# Mutational analysis of a minibinder against a cyanobacterial substrate-binding protein

The target was a peptide ABC transporter substrate-binding protein from Cyanophyceae, possibly a single domain of it, and the binder was a helical protein of 69 residues.

Target sequence: MTRNFLVDTLPTPKPIVSSDNSQETTPGREPVKVVIFGTKSGVNNTIITLYKLGFAQVNEWSPLLPSSNPGEVMSILTRHIVTT

Starting binder sequence: SLYEERLVKMYIERIKEYAIEQRKDGESKEKLKESVKMIASVYKVEQGLSESAAEEIKREAFEFIDSLQ

Backbone model:
């Protein structure tokens, strides 16, 4: 199939979770990118909501960047996740 | 492919427009180049671009940013 959502890890509770039983070659931490797409206000409000929920500080997100869709912006957070 | 080449040209133009606006707002060339790296990485995943296409987007955008006031 053409597209794979395995790298599209969202903070929302509805991800399609892929099974990854492979041993990590670098124990303990790996990078994950979280991307928010939307209007400027929608992205900013989501960042603030995630801050209030304790997920990330506001300044950990990239500046608002142009997405691949006209009129849409995005912001990117890279998180290093403990994988045990 | 011809479709990928059209996408790449469109994305380069969008990034150029963004760069012009950010320079007007005082953003440094160095920070713009970091932003371009992030933009290209997301466009590559979203559209299934080849590695060479993603590198072309970055190269063209960097050259354009270097040419700005």
């Amino acid at each position: 199939m053409t597209r794979n959502f395995l790298v599209d890890t969202l903070p929302t509770p509805k991800p399609i979770v892929s099974s990854d039983n492979s041993q990590e070659t670098t124990p303990g931490r790996e990078p994950v990118k979280v991307v928010i797409f939307g209007t400027k206000s929608g992205v900013n409000n989501t960042i603030i909501t995630l801050y209030k929920l304790g997920f990330a500080q506001v300044n950990e997100w990239s500046p608002l960047l142009p997405s691949s869709n006209p009129g849409e912006v995005m912001s990117i957070l890279t998180r290093h996740i403990v994988t045990t | 492919s011809l479709y990928e080449e059209r996408l790449v040209k469109m994305y380069i133009e969008r990034i150029k427009e963004y760069a012009i606006e950010q320079r007007k707002d005082g953003e440094s060339k160095e920070k713009l180049k970091e932003s371009v790296k992030m933009i290209a990485s997301v466009y590559k995943v979203e559209q299934g671009l080849s590695e060479s296409a993603a590198e072309e987007i970055k190269r063209e955008a960097f050259e354009f940013i270097d040419s700005l006031q």

The site comprised a target loop running from Ser62 to Pro70 and the neighbouring strand residues Lys33, Val35, Phe37, Met74 and Ile76. From helix 1, the binder's Tyr11, Arg14 and Tyr18 met the loop. From helix 2, Met38, Ile39, Ser41, Val42, Tyr43 and Glu46 spanned loop and strands.

All structures and outcomes described here were computed, and none was measured in an assay. Each step introduced mutations into the template, meaning the best design up to that point.

## Step 1: E46I

The first mutation was E46I, in helix 2. It was predicted to hurt binding severely. Glu46 had rested against the target's Phe37 and hydrogen-bonded to its Ser68. Isoleucine cannot form that bond, but the variant could not be placed reliably, leaving it unclear whether the lost bond or the new side chain's shape mattered. The template was retained.

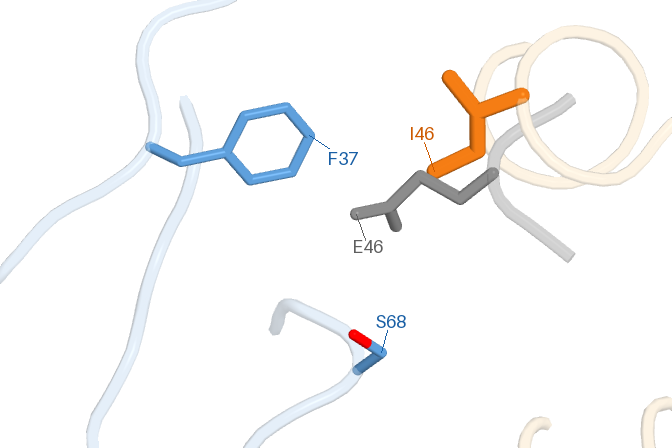
E46I beside the target's Phe37 and Ser68, with the old side chain in gray, the new one in orange and target residues in blue. Here and below, any dashes link polar atoms that lie close in one sampled model; a bond that most other predictions lack is treated as absent in the text.

## Step 2: R14E

When R14E was modelled, it came out far behind the template and was dropped. From helix 1, Arg14 had lain against the target's Pro66 and Pro70 and hydrogen-bonded to the backbone of Ser67 and Ser68. Glutamate only grazed Ser67. Being shorter and unable to donate hydrogen bonds to backbone carbonyls, it was probably ill suited to this loop.

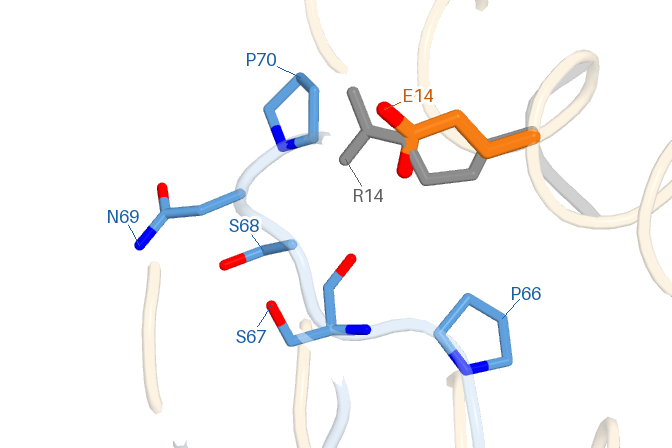
R14E with the target loop from Pro66 to Pro70.

## Step 3: R14L/Y18I/E46N

Under R14L/Y18I/E46N, the interface was predicted to become much weaker, and the template stood. The set removed Arg14's hydrogen-bonding group, the Tyr18 ring that had covered the target's Leu65 and Pro66, and the glutamate beside its Phe37 and Ser68. No dependable binding arrangement emerged, and the loss could not be assigned to any one mutation.

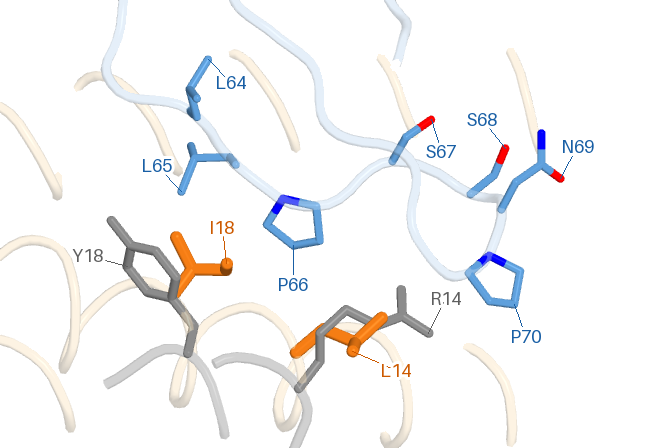
R14L and Y18I with the target loop from Leu64 to Pro70.

## Step 4: S35Y

The substitution S35Y outperformed the template in the prediction. In helix 2, the binder's Ser35 had scarcely reached the target's Leu65, whereas tyrosine settled against both Pro63 and Leu65. A broad ring plausibly covered nonpolar surface that serine had left exposed. Although the binder's Met38 gave up its contact with Leu65, this variant became the template.

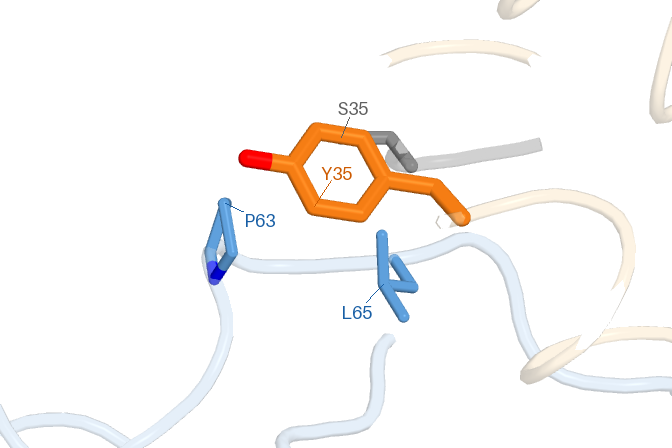
S35Y beside the target's Pro63 and Leu65.

## Step 5: R14Q/Y35Q/Q47N

The computed effect of R14Q/Y35Q/Q47N on binding was unfavorable, and the set was discarded. Gln14 merely brushed the target loop, without arginine's backbone bonding. Gln35 kept the target's Leu65 but lost Pro63, and the shorter Asn47 in helix 2 lost the hydrogen bond Gln47 had made to the target's Ser68. The binder's Met38 also traded the target's Ile76 for Leu65. Any of these changes could have contributed.

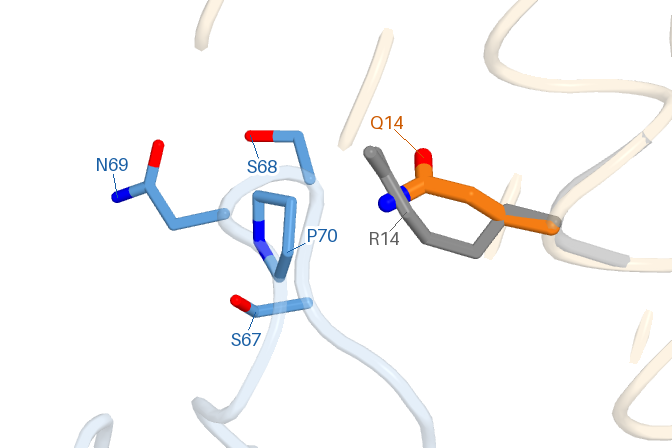
R14Q near the target's Ser67 to Pro70, with the old binder laid onto the new pose.

## Step 6: R14Q

R14Q was next considered alone. It was predicted to hurt binding and was not kept. Arginine's packing against the target's Pro66 and Pro70 and its bond to the Ser68 backbone gave way to glancing contacts. Glutamine can donate hydrogen bonds, so the result suggested that arginine's reach, and perhaps its charge, mattered as well.

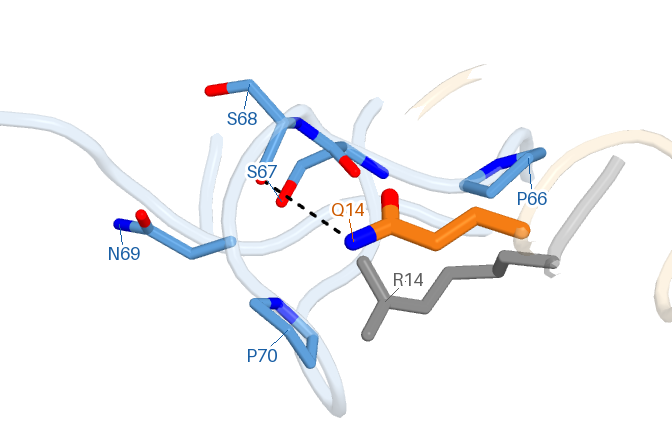
R14Q with the target loop from Pro66 to Pro70.

## Step 7: V42L

Once modelled, V42L fell far behind the template, which was retained. The binder's Val42, in helix 2, had sat against the target's Phe37, Met74 and Ile76. Leucine kept the latter two but exchanged Phe37 for the target's Val35. Elsewhere, the binder's Met38 moved from Ile76 to Leu65, Tyr43 reached Met74, and Arg14 regained its bond to the Ser67 backbone. The large loss despite these gains suggested that this hydrophobic patch required valine's compact shape.

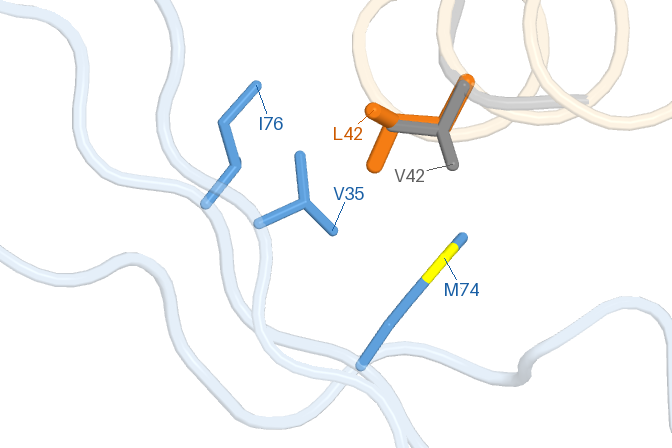
V42L among the target's Val35, Met74 and Ile76, with the old binder laid onto the new pose.

## Step 8: M38Q/Y43K/E46H

With M38Q/Y43K/E46H, all in helix 2, the predicted interface became much weaker, and the set was rejected. Gln38 largely withdrew from the target's Ile76. Lys43 hydrogen-bonded to the target's Ser67 and Ser68 and touched Met74, but lost tyrosine's hold on Pro66. His46 stayed against the target's Phe37 without bonding to Ser68, while removing a negative charge near its Glu72. Poorer nonpolar packing was a plausible cause, though the mutations were not separated.

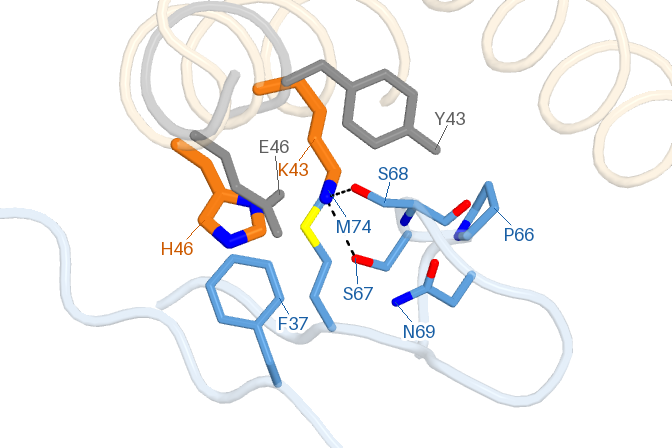
Y43K and E46H with the target's Phe37, Pro66 to Asn69, and Met74.

## Step 9: Y11F/K37R/E46V

The set Y11F/K37R/E46V was predicted to outperform the template and replaced it. Phe11 lay against the target's Ser68 as tyrosine had, and binder position 37, in helix 2, made no lasting target contact as either lysine or arginine. Val46 only skimmed the target's Phe37 and Ser68, surrendering a hydrogen bond but removing the charge near its Glu72. The binder's Arg14 bonded again to the Ser67 backbone, and Gln47 packed against Ser68.

Relief of repulsion may have helped, but no mutation could be credited alone, and E46I had removed the same charge with a poor prediction. Glutamate was evidently dispensable in this background; the contacts did not explain why the valine and isoleucine variants differed so much.

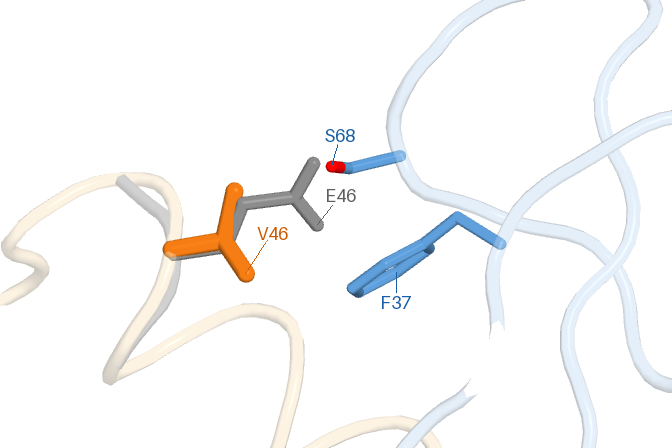
E46V beside the target's Phe37 and Ser68, with the old binder laid onto the new pose.

## Step 10: Y35L

For Y35L, the computed effect on binding was unfavorable, so tyrosine stayed. Leucine touched the same target residues, Pro63 and Leu65, but the binder shifted its position. Hydrophobicity alone seemed insufficient, and the larger, flatter ring may have seated better against the loop.

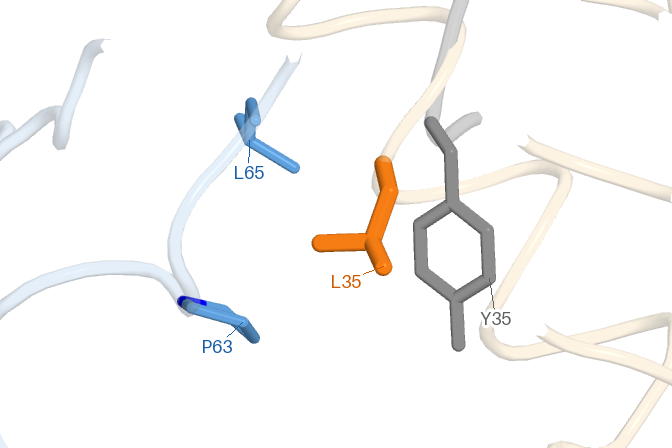
Y35L beside the target's Pro63 and Leu65.

## Step 11: S41H/V45E/L49A

The next set was S41H/V45E/L49A. It was predicted to hurt binding badly and was abandoned. In helix 2, His41 leaned on the target's Lys33 where serine had hydrogen-bonded to it. Binder positions 45 and 49, the latter in the following loop, had no persistent target contact before or after.

The binder shifted, bringing Phe11 against the target's Pro66 and Ser67 and Val46 against its Phe37. Meanwhile, the binder's Met38 lost the target's Ser62, and Tyr43 lost both packing and backbone bonding at Pro66. Which mutation caused the movement remained unresolved.

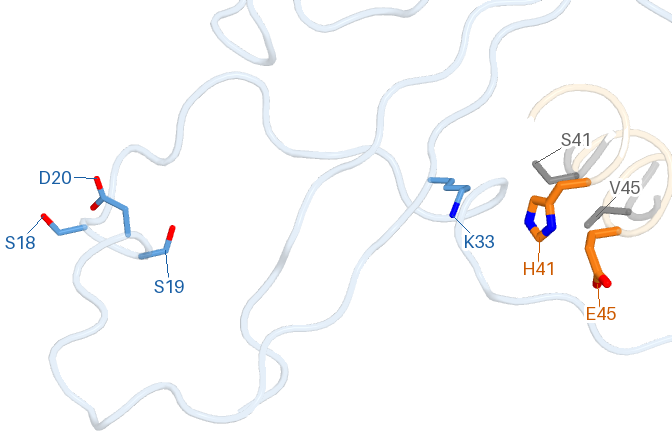
S41H and V45E with the target's Ser18, Ser19, Asp20 and Lys33.

## Step 12: R14Y/V42Y/Q47S

When R14Y/V42Y/Q47S was modelled, it finished far behind the template and was set aside. No trustworthy complex was obtained. The set removed the arginine that gripped the loop, shortened the side chain bonded to the target's Ser68, and put a bulky ring where Val42 had met the target's Val35, Phe37, Met74 and Ile76. Crowding and lost hydrogen bonds were both plausible causes.

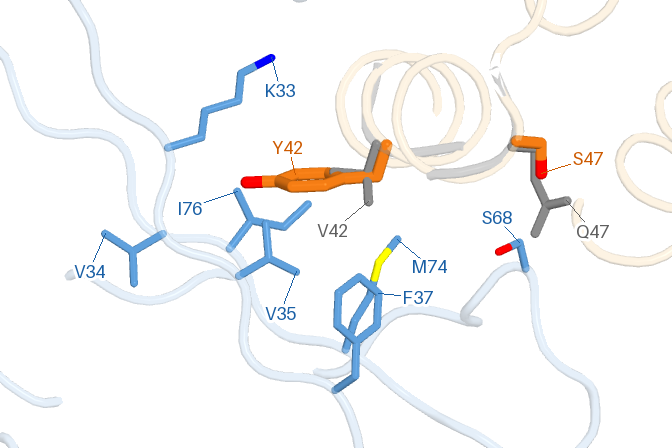
V42Y and Q47S, laid onto the earlier design's pose, with target residues including Val35, Phe37, Ser68, Met74 and Ile76.

## Step 13: E30A

Under E30A, the interface was predicted to become neither appreciably stronger nor weaker. This helix 2 position made no sustained target contact with either side chain, and alanine is readily accommodated in helices. The mutation was not carried forward.

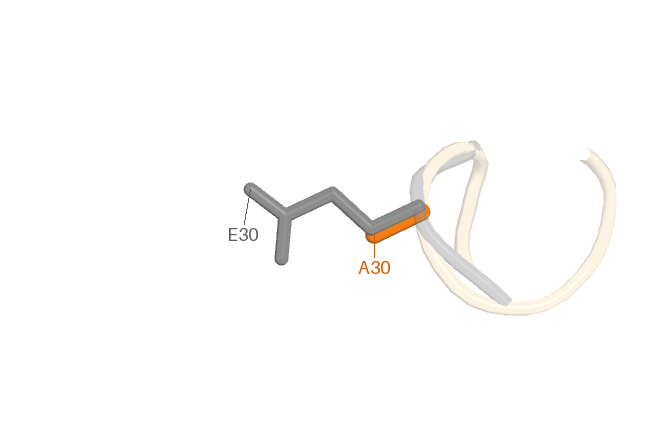
E30A, with no target residue close enough to be drawn.

## Step 14: I39F/V42F/G48Q

The set I39F/V42F/G48Q greatly underperformed the template in the prediction and was dropped. Ile39 had fitted against the target's Leu65, Pro66 and Met74, beside Val42 on the strands, and phenylalanines may have overfilled this region. Gly48 lay in a binder loop without regular target contact, where glutamine could have restricted the backbone. With no reliable placement of the variant, these explanations remained tentative.

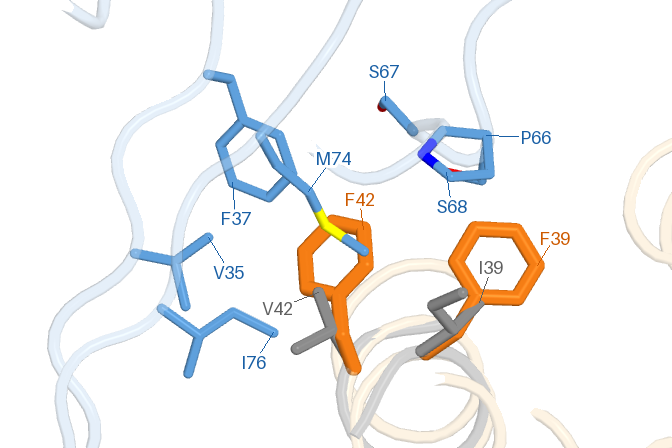
V42F and I39F, laid onto the earlier design's pose, with the target's Val35, Phe37, Pro66 to Ser68, Met74 and Ile76.

## Step 15: L49N

The predicted effect of L49N on binding was strongly unfavorable, and leucine was retained. Leu49 had made no stable target contact, yet the variant could not be positioned with confidence. Interface contacts therefore offered no explanation. Leucine may have supported the binder's own fold, which would also be consistent with the poor result of the set containing L49A.

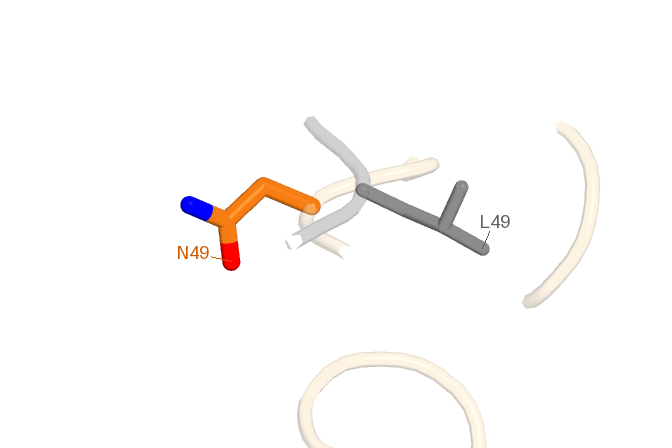
L49N, with no target residue near enough to be shown.

## Step 16: K44E

K44E reversed a charge in helix 2. It was predicted to hurt binding and was not adopted. Neither side chain engaged the target consistently, so the contacts did not account for the loss. A longer-range electrostatic effect was possible but unconfirmed.

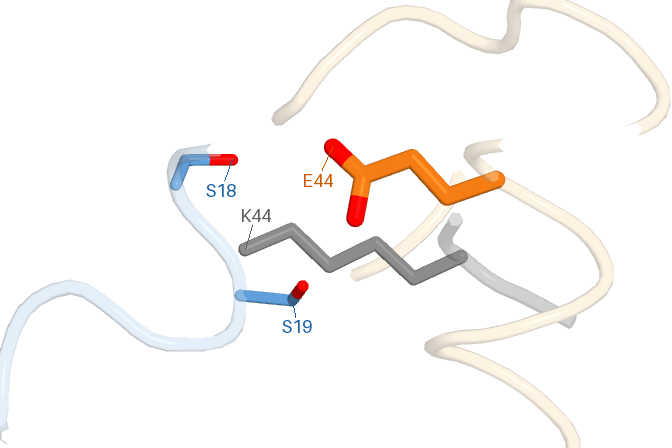
K44E with the target's Ser18 and Ser19.

## Step 17: E56L

When modelled, E56L came out roughly level with the template, which was kept. This helix 3 position lay away from the interface, so the added hydrophobic side chain presumably had no target surface to cover.

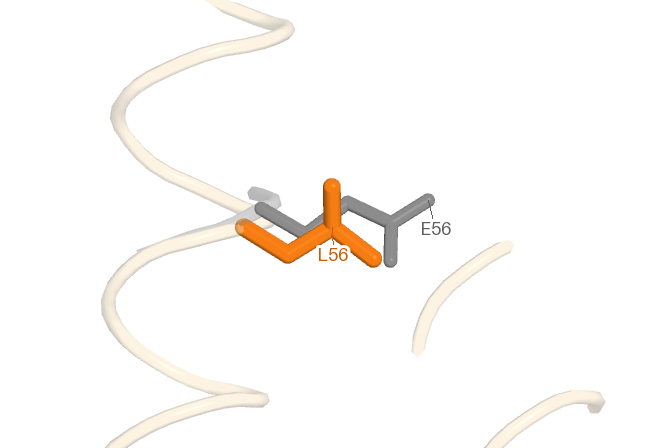
E56L, with no target residue close enough to appear.

## Step 18: Q47E

Under Q47E, the predicted interface remained about as strong as before, and the template was unchanged. Like glutamine, glutamate packed against the target's Ser68 and hydrogen-bonded to it. Length and the ability to accept a hydrogen bond appeared to matter more here than charge.

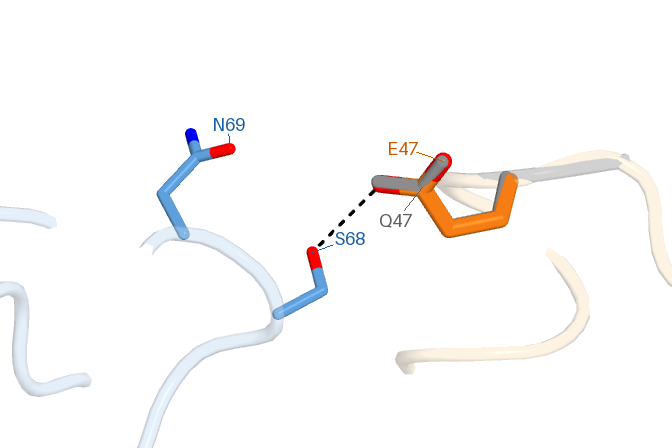
Q47E beside the target's Ser68 and Asn69.

## The final design and the preferences of the target

The best design came from step 9 and carried Y11F/S35Y/K37R/E46V. It was predicted to bind far better than the starting design, with a confidently modelled interface.

Final binder sequence: SLYEERLVKMFIERIKEYAIEQRKDGESKEKLKEYVRMIASVYKVVQGLSESAAEEIKREAFEFIDSLQ

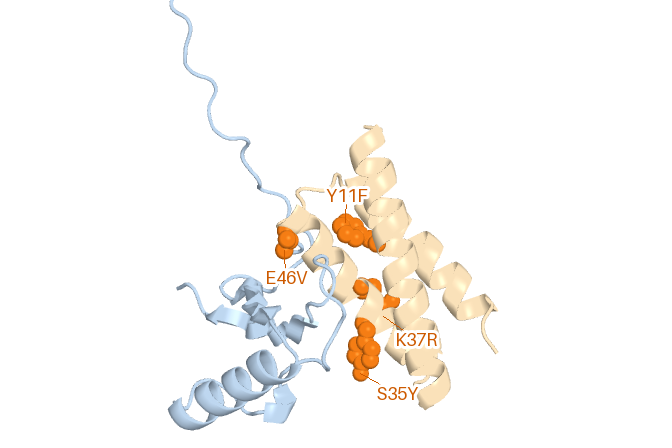
The final complex, with the target in pale blue, the binder in pale orange and side chains differing from the start as orange spheres.

Along the target loop, the predictions favored arginine at binder position 14, reaching the Ser67 and Ser68 backbone, and tyrosine at binder position 35, covering Pro63 and Leu65. Binder position 47 accepted glutamine or glutamate against the target's Ser68, where an aromatic ring at position 11 also rested. On the target strands, the predictions favored a compact valine at binder position 42.

The binder's Tyr18, Met38, Ile39 and Tyr43 supplied further packing, with Tyr43 also bonding to the loop backbone and Ser41 to the target's Lys33. These residues were changed only in combination, so their individual requirements remained uncertain. Valine at binder position 46 was likewise supported only as part of a set.

The predictions argued against shortening Arg14 or reversing its charge, enlarging Val42, replacing Tyr35 with a smaller residue, and introducing isoleucine at position 46. They also favored keeping the binder's Lys44 and Leu49, although neither held a steady contact with the target.